Engineer: Here are the target, an RCK N-terminal domain-containing protein from Campylobacter sputorum, and the starting antibody Fv.

Target: MQIIGDRLINYEPLTYTKNPSNLHEHIVFDYDEKNIQLALNSNLKFSLIVNDSYEAIMANALGAKFIIIKNENIIHEIQNLATYYLFDSKIAMIVNDKNDILRAIKLRIDAVIYRRAIKNGNF

Starting design: VH: QVQLQQSGAELVRAGSSVKMSCKASGYTFTDYFMNWVKQRPGQGLEWIGYIFPNSAFTSYNEKFKGKTTLTVDRSSSTAYMQLRSLTSEDAAVYFCARDPTPAEDGEEEEEDSWGQGTTLTVSS VL: DIQMTQTTSSLSASLGDRVTISCRASQDVDDYLNWYQQKPDGTVKLLIYYTDRLHSGVPSRFSGSGSGTDYSLTISNLEHEDIATYFCQQSDISPDTFGGGTKLEIK

This is the structural model for those sequences.
Amino acid sequence: MQIIGDRLINYEPLTYTKNPSNLHEHIVFDYDEKNIQLALNSNLKFSLIVNDSYEAIMANALGAKFIIIKNENIIHEIQNLATYYLFDSKIAMIVNDKNDILRAIKLRIDAVIYRRAIKNGNF
Amino acid sequence: QVQLQQSGAELVRAGSSVKMSCKASGYTFTDYFMNWVKQRPGQGLEWIGYIFPNSAFTSYNEKFKGKTTLTVDRSSSTAYMQLRSLTSEDAAVYFCARDPTPAEDGEEEEEDSWGQGTTLTVSS
Amino acid sequence: DIQMTQTTSSLSASLGDRVTISCRASQDVDDYLNWYQQKPDGTVKLLIYYTDRLHSGVPSRFSGSGSGTDYSLTISNLEHEDIATYFCQQSDISPDTFGGGTKLEIK
């Protein structure tokens, strides 16, 4: 499991935005084809919040660093896809405390991202 | 209880460099983005950039790339800003400012996030 | 860069008045809009973040509203301590940018 935002582990911050920008190093945004095209055209490092298996497959194919799932009901399905198709992208949850980490362990999630590692956004 | 204490006023010759400090207390220094802001007399505010103290990761306003360098010392909870090749355009008050934390999860929002400012005067 | 416009540069009002300060972004900033108060002595304080969220210790007579490109700060029941310059700031699209400020004076 990769852990982003633990106080004992150095990490690059992520920036949530609804509008991709050339000035951010690692951006997080909701899956949107127009915004994905902007991020690709600017050669940005990006991660995507996805809502279904189609978006997860596309996010991996498009080179997202993290595939972030907020709805726990679809995590098992998306994790099975990531295992079967050998995703390079990491399936991730946003976490606030140890209890969230323990839940991520049970779900066999690839990565957890502490909320404090993400600039902006209402998670 | 959050405090950002900035270093004292500076009078520096044109063409030289200056390094000013912002000492943080009352919170976990490595958890929050630290911004720097410029204010010239009688003018508005300009965002210079931020540093994320955990990793020393920086992001700069393009206008200030090459002019400024942001660093941190985690052991002293201190952020630094260096300005190089000083001109009269650099004479201003400079603030450090901690980013506010979104308080959606019931966590209480912390107090004041701005330092008192450091005045820079540039002499010929 | 996102232009932040405060069309009113100076505003004069009486004690107990209600005032509204406007801020317009050159494009949608998705509610990542903050308000700051700068006192005459130069000290700066955050008042409102994310459009309408009151920062800790800020009196409830301050409020924010808006969406998209149009945002407002409202101050009810003006007090002498409210003599200041008020700045909006967007933090959605880098670089962060500030409005030109609105100076509030009390008659």

How does it sit? I number each chain sequentially, with HC for heavy and LC for light.

Analyst: Mostly against loops. HC Phe33, Phe52 and Phe57 surround target Pro13, and HC Asn54 hydrogen-bonds to the backbone of target Tyr11. Salt bridges join HC Asp31 to target Arg7 and Arg116, HC Asp99 to target Lys119, and LC Asp30 to target Lys18. LC Tyr32 and Ser91 meet target Asn120. All structures and binding effects here are a prediction model's presumably reasonable guesses, not measurements. Each mutant is compared with the reference, the best design so far.

Engineer: What happens with HC Asn35→His and LC Asp30→Thr?

Analyst: The mutant is inferior by the score. HC Asn35 has no stable contact, while LC Asp30 pairs with target Lys18, which neutral threonine cannot do. With no reliable pose for the mutant, the cause stays uncertain.

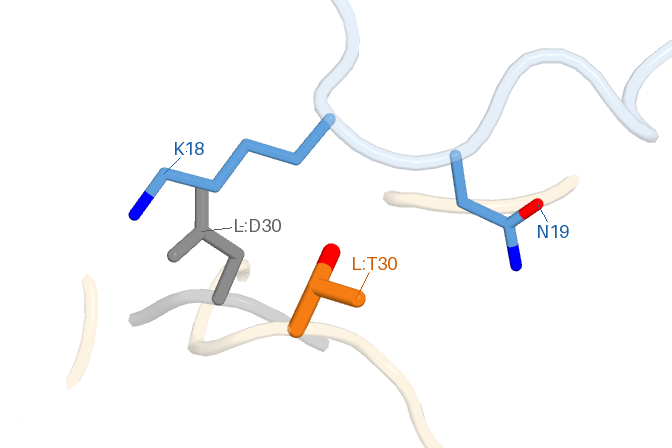
LC Asp30→Thr near target Lys18 and Asn19, with the old side chain gray, the new one orange and target residues blue. Throughout, dashed lines are the polar contacts of just the one model drawn; a bond that most other predictions lack is treated as absent in the text.

Engineer: And HC Phe52→Leu, Thr101→Glu and Pro102→Leu?

Analyst: That is a better predicted binder and becomes the reference. Leu52 covers target Tyr11 and Pro13 as phenylalanine did, so an aliphatic side chain seems sufficient. Neither Glu101 nor Leu102 makes a lasting contact, and LC Tyr32 loses its hydrogen bond to the target Gly121 backbone. The contacts don't explain the gain.

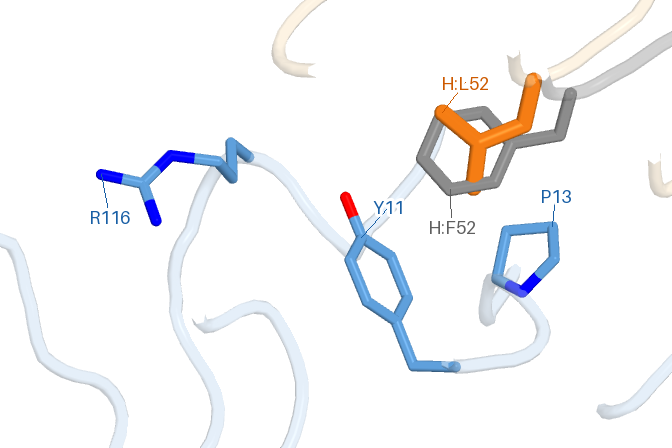
HC Phe52→Leu with target Tyr11, Pro13 and Arg116.

Engineer: How about HC Phe33→Ile with Phe57→Tyr?

Analyst: The pair is computed to be strongly unfavorable, and the pose becomes uncertain. In the reference, Phe33 lies against target Pro13 and Lys119, and Phe57 against Glu12 and Pro13. Aromatic faces suit proline rings, so removing one and adding a hydroxyl to the other may disturb that fit.

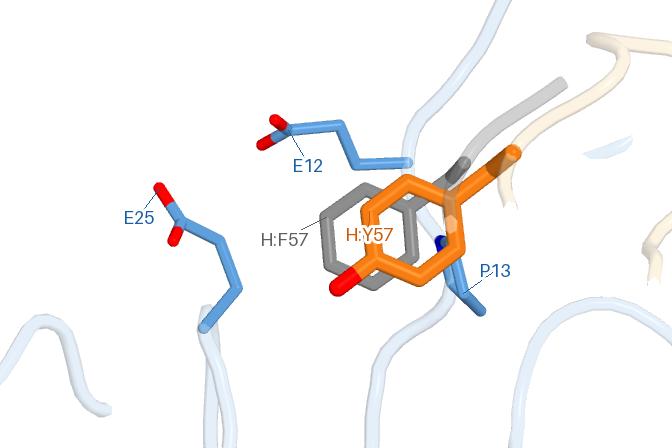
HC Phe57→Tyr beside target Glu12, Pro13 and Glu25.

Engineer: What of HC Asn54→Lys, HC Ser59→Tyr and LC Asp92→Leu?

Analyst: They give a far poorer predicted binder, with no dependable placement. HC Asn54 bonds to the target Tyr11 backbone and HC Ser59 to target Glu25, and longer replacements may not preserve that geometry. LC Asp92 only grazes the target.

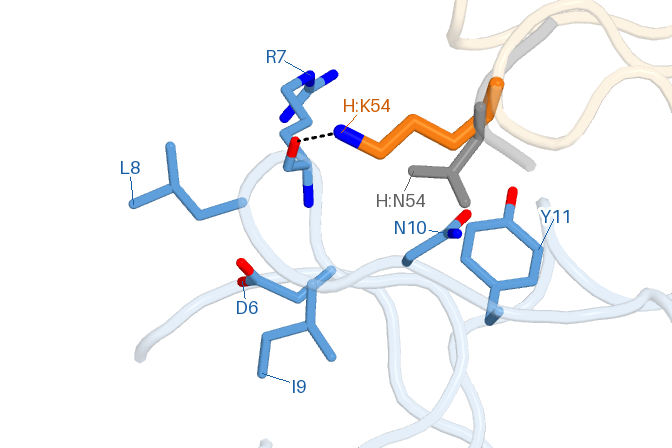
HC Asn54→Lys along the target stretch from Asp6 to Tyr11.

Engineer: Suppose LC Asp30→Thr comes with LC Asp92→Ala.

Analyst: This mutant is superior by the score and takes over as reference. Thr30 gives up the salt bridge to target Lys18 but still rests against it, so that charge pair appears dispensable. Ala92 brushes target Thr17 and Asn120, much as aspartate did. Shedding a carboxylate with no clear partner may lower the cost of displacing water, though neither mutation is isolated.

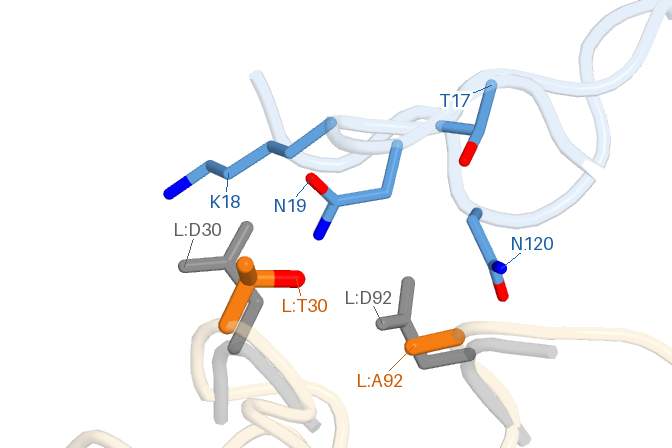
LC Asp30→Thr and Asp92→Ala near target Thr17, Lys18, Asn19 and Asn120.

Engineer: Where do HC Thr28→Glu and Phe33→Trp lead?

Analyst: To a poorer predicted binder. Glu28 keeps threonine's contact with target Arg7 and adds a salt bridge, while Trp33 still meets target Pro13 and Lys119. The larger ring may fit less comfortably, but the contacts show no obvious defect.

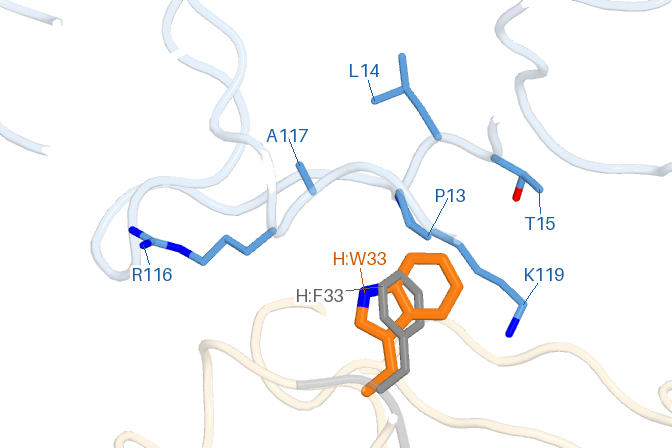
HC Phe33→Trp among target Pro13, Arg116 and Lys119.

Engineer: And LC Asp28→Pro, Thr30→Val and Tyr49→Glu?

Analyst: The combination is computed to be unfavorable. Position 28 stays clear of the target, Val30 still leans on target Lys18, and framework position 49 still skims target Asn122. LC Tyr32 loses a hydrogen bond to the target Asn120 backbone, but LC Ala92 gains a backbone bond to target Thr17, and HC Phe33 and Asp99 add packing. That mixed picture leaves the decline unexplained.

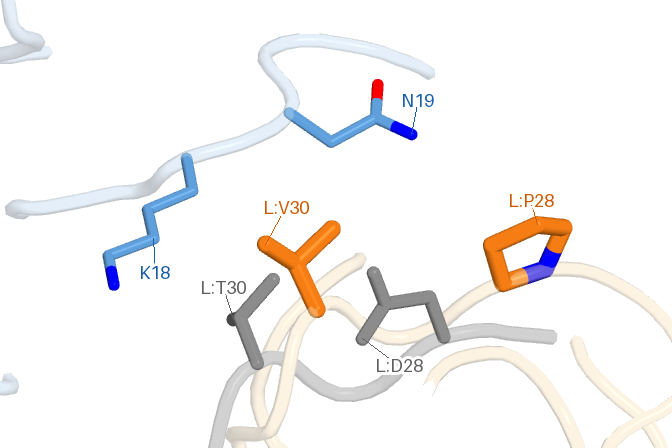
LC Thr30→Val and Asp28→Pro near target Lys18 and Asn19.

Engineer: What do HC Leu52→Gly and LC Thr30→Ser do?

Analyst: By the score the mutant is far inferior, and its position is unresolved. Glycine removes the side chain covering target Tyr11 and Pro13, and serine removes a methyl from the residue against target Lys18. I suspect the larger loss of nonpolar surface, at HC 52.

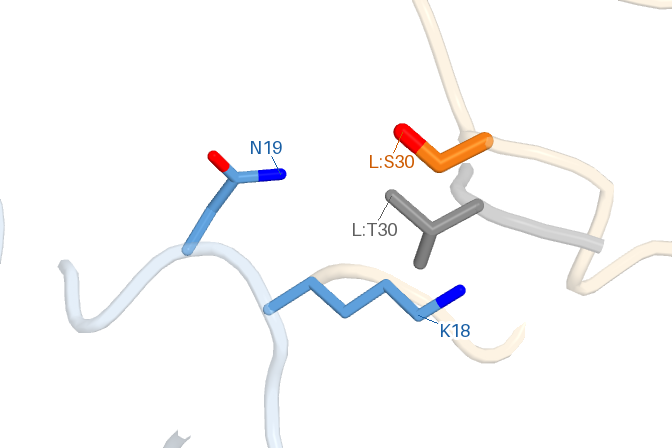
LC Thr30→Ser near target Lys18 and Asn19, with the mutant laid onto the reference pose.

Engineer: How do HC Leu52→Phe, HC Asn54→Arg and LC Arg53→Lys fare?

Analyst: They are computed to be very unfavorable, with no trustworthy pose. Phe52 sat against target Tyr11 and Pro13 at the start, and LC Arg53 now hardly reaches target Asn122. Suspicion therefore falls on HC Arg54, which puts a long cation where a compact amide bonded to the target backbone.

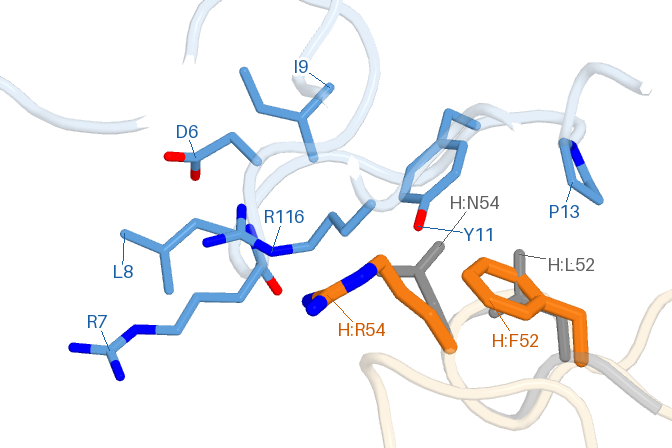
HC Asn54→Arg and Leu52→Phe with target Arg7, Ile9, Tyr11, Pro13 and Arg116.

Engineer: What about HC Asn35→Ser, HC Asn54→Pro and LC Arg53→Val?

Analyst: This is a much poorer predicted binder, and it cannot be placed with confidence. HC Asn35 and LC Arg53 have only glancing contacts, with target Lys119 and Asn122 respectively. Proline cannot donate a hydrogen bond to target Tyr11 and may reshape the loop, making HC 54 the likelier cause.

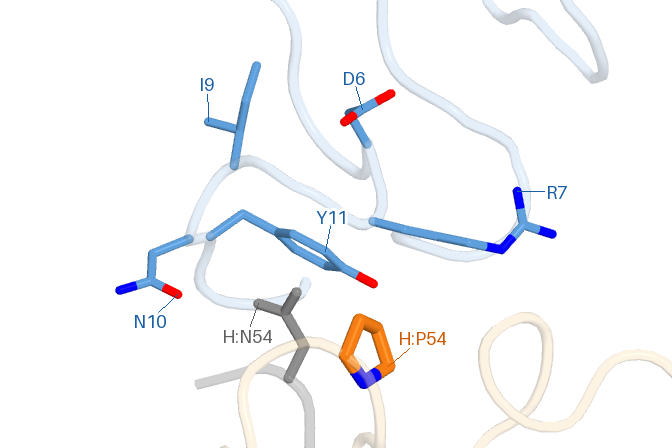
HC Asn54→Pro near target Arg7, Ile9, Asn10 and Tyr11.

Engineer: Take HC Asn35→His with LC Tyr32→Phe and LC Asp96→Glu.

Analyst: Together they are computed to be favorable, giving a new reference. LC Asp96 had no stable contact, whereas glutamate, one methylene longer, forms a salt bridge with target Lys119. That reach plausibly helps. LC Phe32 loses tyrosine's bond to the target Asn120 backbone but stays against Tyr16 and Asn120, and HC Glu101 now rests on Asn120 too. HC His35 merely grazes target Lys119, as asparagine did. Both mutations of the first mutant are now in the reference, so context evidently matters.

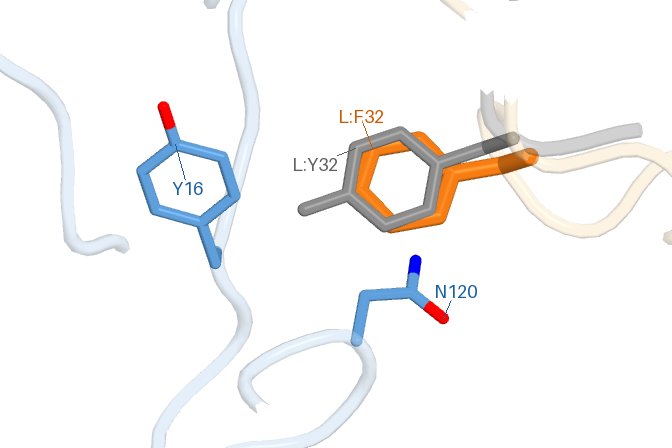
LC Tyr32→Phe against target Tyr16 and Asn120.

Engineer: And HC Phe33→Trp with Glu104→Asp?

Analyst: That mutant is inferior by the score. Trp33 retains the contacts with target Pro13 and Lys119, and Asp104 just reaches target Arg7, where glutamate had no regular partner. HC Asn54 loses a hydrogen bond to the target Ile9 backbone. Tryptophan is common to this decline and an earlier one, hinting at excess bulk.

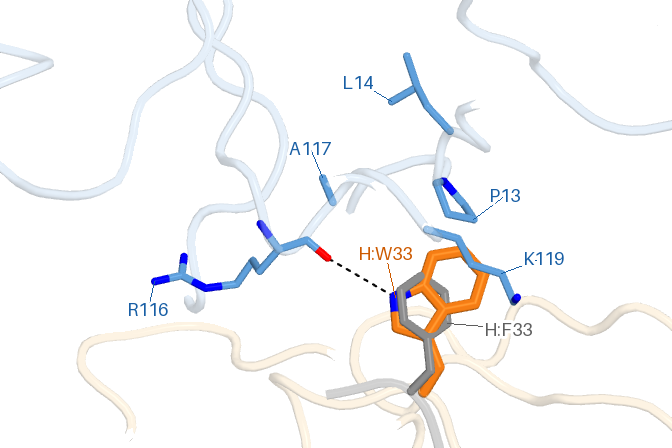
HC Phe33→Trp with target Pro13, Leu14, Arg116 and Lys119.

Engineer: What comes of HC Tyr50→Gln, HC Glu101→Thr and LC Phe32→His?

Analyst: A far poorer predicted binder, lacking a convincing pose. In the reference, HC Tyr50 bonds to target Glu25 and lies along Lys119, HC Glu101 contacts target Asn120 and the Asn122 backbone, and LC Phe32 covers target Tyr16 and Asn120. Smaller residues at all three may leave the target's C-terminal loop poorly supported.

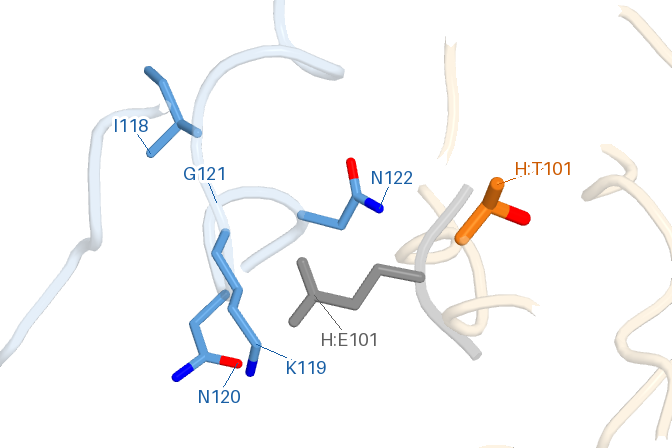
HC Glu101→Thr beside target Ile118 to Asn122, with the mutant laid onto the reference pose.

Engineer: How about LC Ile93→Gln and Ser94→Asn?

Analyst: The pair is superior by the score and is carried forward. Ile93 rested on target Asn22 and Ser94 skimmed it; now Gln93 lightly touches target Ser21, and Asn94 target Leu23. HC Asn54 loses its bond to the target Ile9 backbone. Amides may suit this largely polar edge, but the contacts don't account for the improvement.

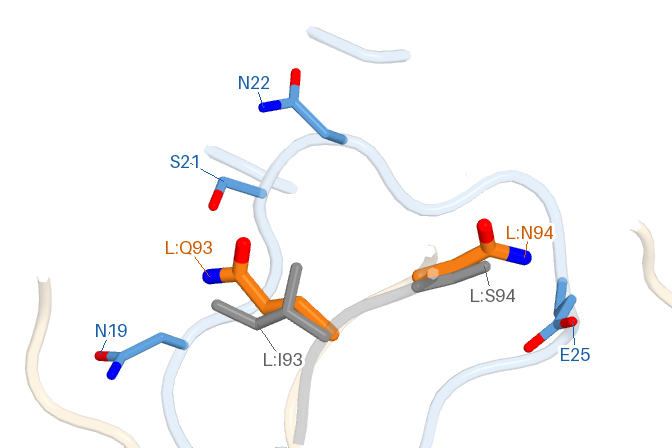
LC Ile93→Gln and Ser94→Asn near target Asn19, Ser21, Asn22 and Glu25.

Engineer: And HC Thr28→Val, Phe33→Ser and Asn54→Asp?

Analyst: These are computed to be highly unfavorable, and no clear pose emerges. Valine resembles the threonine lying on target Arg7, but serine removes the ring against Pro13 and Lys119. Aspartate keeps asparagine's size yet lacks the amide donor that probably serves the target Tyr11 backbone. Either loss could matter.

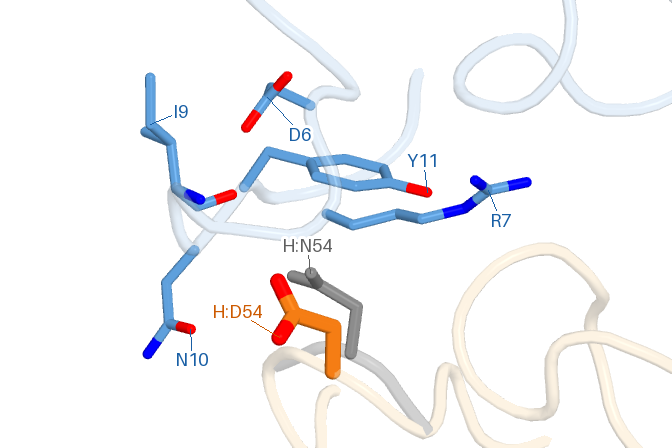
HC Asn54→Asp near target Arg7, Ile9 and Tyr11, with the mutant laid onto the reference pose.

Engineer: What happens with HC Phe57→His, Ser59→Lys and Leu102→Lys?

Analyst: The mutant is far inferior by the score, its placement doubtful. Histidine offers target Glu12 and Pro13 a smaller, more polar ring. Lys59 could in principle pair with target Glu25, but may be too long for serine's hydrogen-bonding spot. Leu102 only brushes target Arg115 and Asn122, and lysine there might be repelled by the arginine.

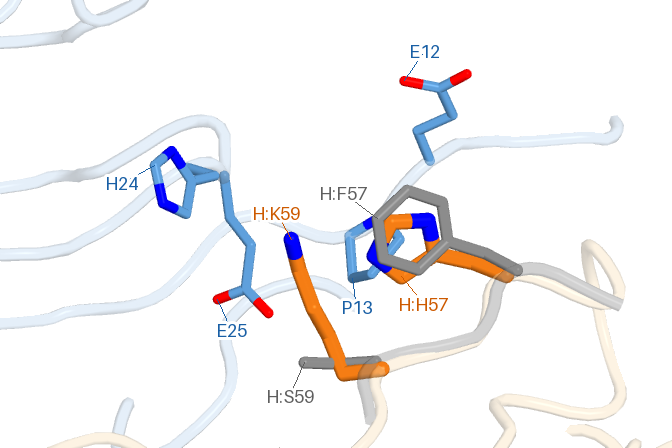
HC Phe57→His and Ser59→Lys near target Glu12, Pro13, His24 and Glu25, with the mutant laid onto the reference pose.

Engineer: What of HC Phe33→Asn, HC Ser55→Asn and LC Thr30→Leu?

Analyst: They make a much poorer predicted binder, without a credible pose. HC Ser55 bonds to the target Tyr11 backbone and LC Thr30 rests on target Lys18, and both grow larger. HC 33 loses its ring against target Pro13 and Lys119. Every mutant with a nonaromatic residue there loses its pose, though always alongside other mutations.

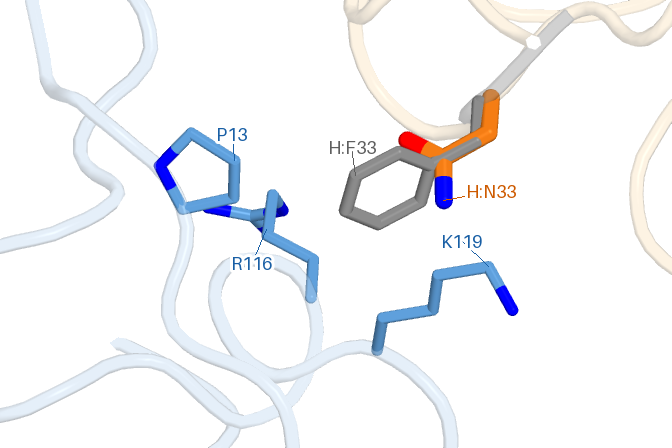
HC Phe33→Asn among target Pro13, Arg116 and Lys119, with the mutant laid onto the reference pose.

Engineer: Which design is best overall?

Analyst: The reference reached with LC Ile93→Gln and Ser94→Asn. It also carries HC Asn35→His, Phe52→Leu, Thr101→Glu and Pro102→Leu, plus LC Asp30→Thr, Tyr32→Phe, Asp92→Ala and Asp96→Glu. It is a far better predicted binder than the start, with a confidently modelled interface.

Final design: VH: QVQLQQSGAELVRAGSSVKMSCKASGYTFTDYFMHWVKQRPGQGLEWIGYILPNSAFTSYNEKFKGKTTLTVDRSSSTAYMQLRSLTSEDAAVYFCARDPELAEDGEEEEEDSWGQGTTLTVSS VL: DIQMTQTTSSLSASLGDRVTISCRASQDVTDFLNWYQQKPDGTVKLLIYYTDRLHSGVPSRFSGSGSGTDYSLTISNLEHEDIATYFCQQSAQNPETFGGGTKLEIK

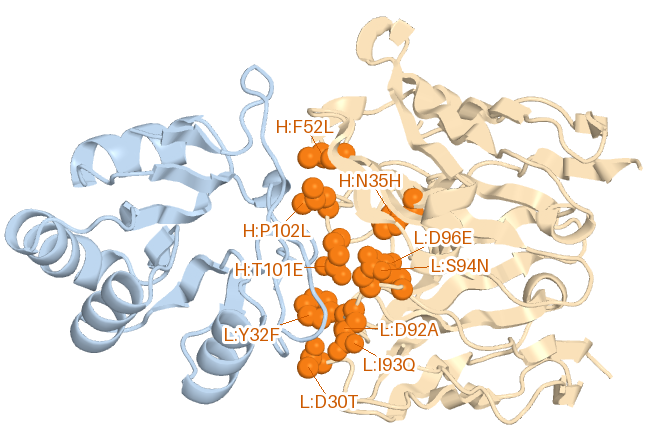
The final complex, with the target pale blue, the binder pale orange and side chains that differ from the start as orange spheres.

Engineer: So what does this target want from a binder?

Analyst: The predictions favor nonpolar cover around target Pro13, from phenylalanine at HC 33 and 57 and leucine at HC 52. Beside it they favor compact hydrogen-bonding residues: HC Asn54 and Ser55 for the target Tyr11 backbone, and HC Ser59, joined by Tyr50, for target Glu25.

They also favor well-placed acids, with HC Asp31 against target Arg7 and Arg116, and LC Glu96 reaching target Lys119. Target Asn120 is held by LC Phe32, the LC Ser91 backbone and HC Glu101, while neutral LC Thr30 suffices at target Lys18.

They disfavor shrinking or enlarging HC Phe33, stripping the side chain from HC 52, replacing HC Asn54 with a charged residue or proline, and adding bulk at HC 59. An extra salt bridge alone is no guarantee of a predicted gain. Since every mutant combines mutations, each of these preferences remains an inference.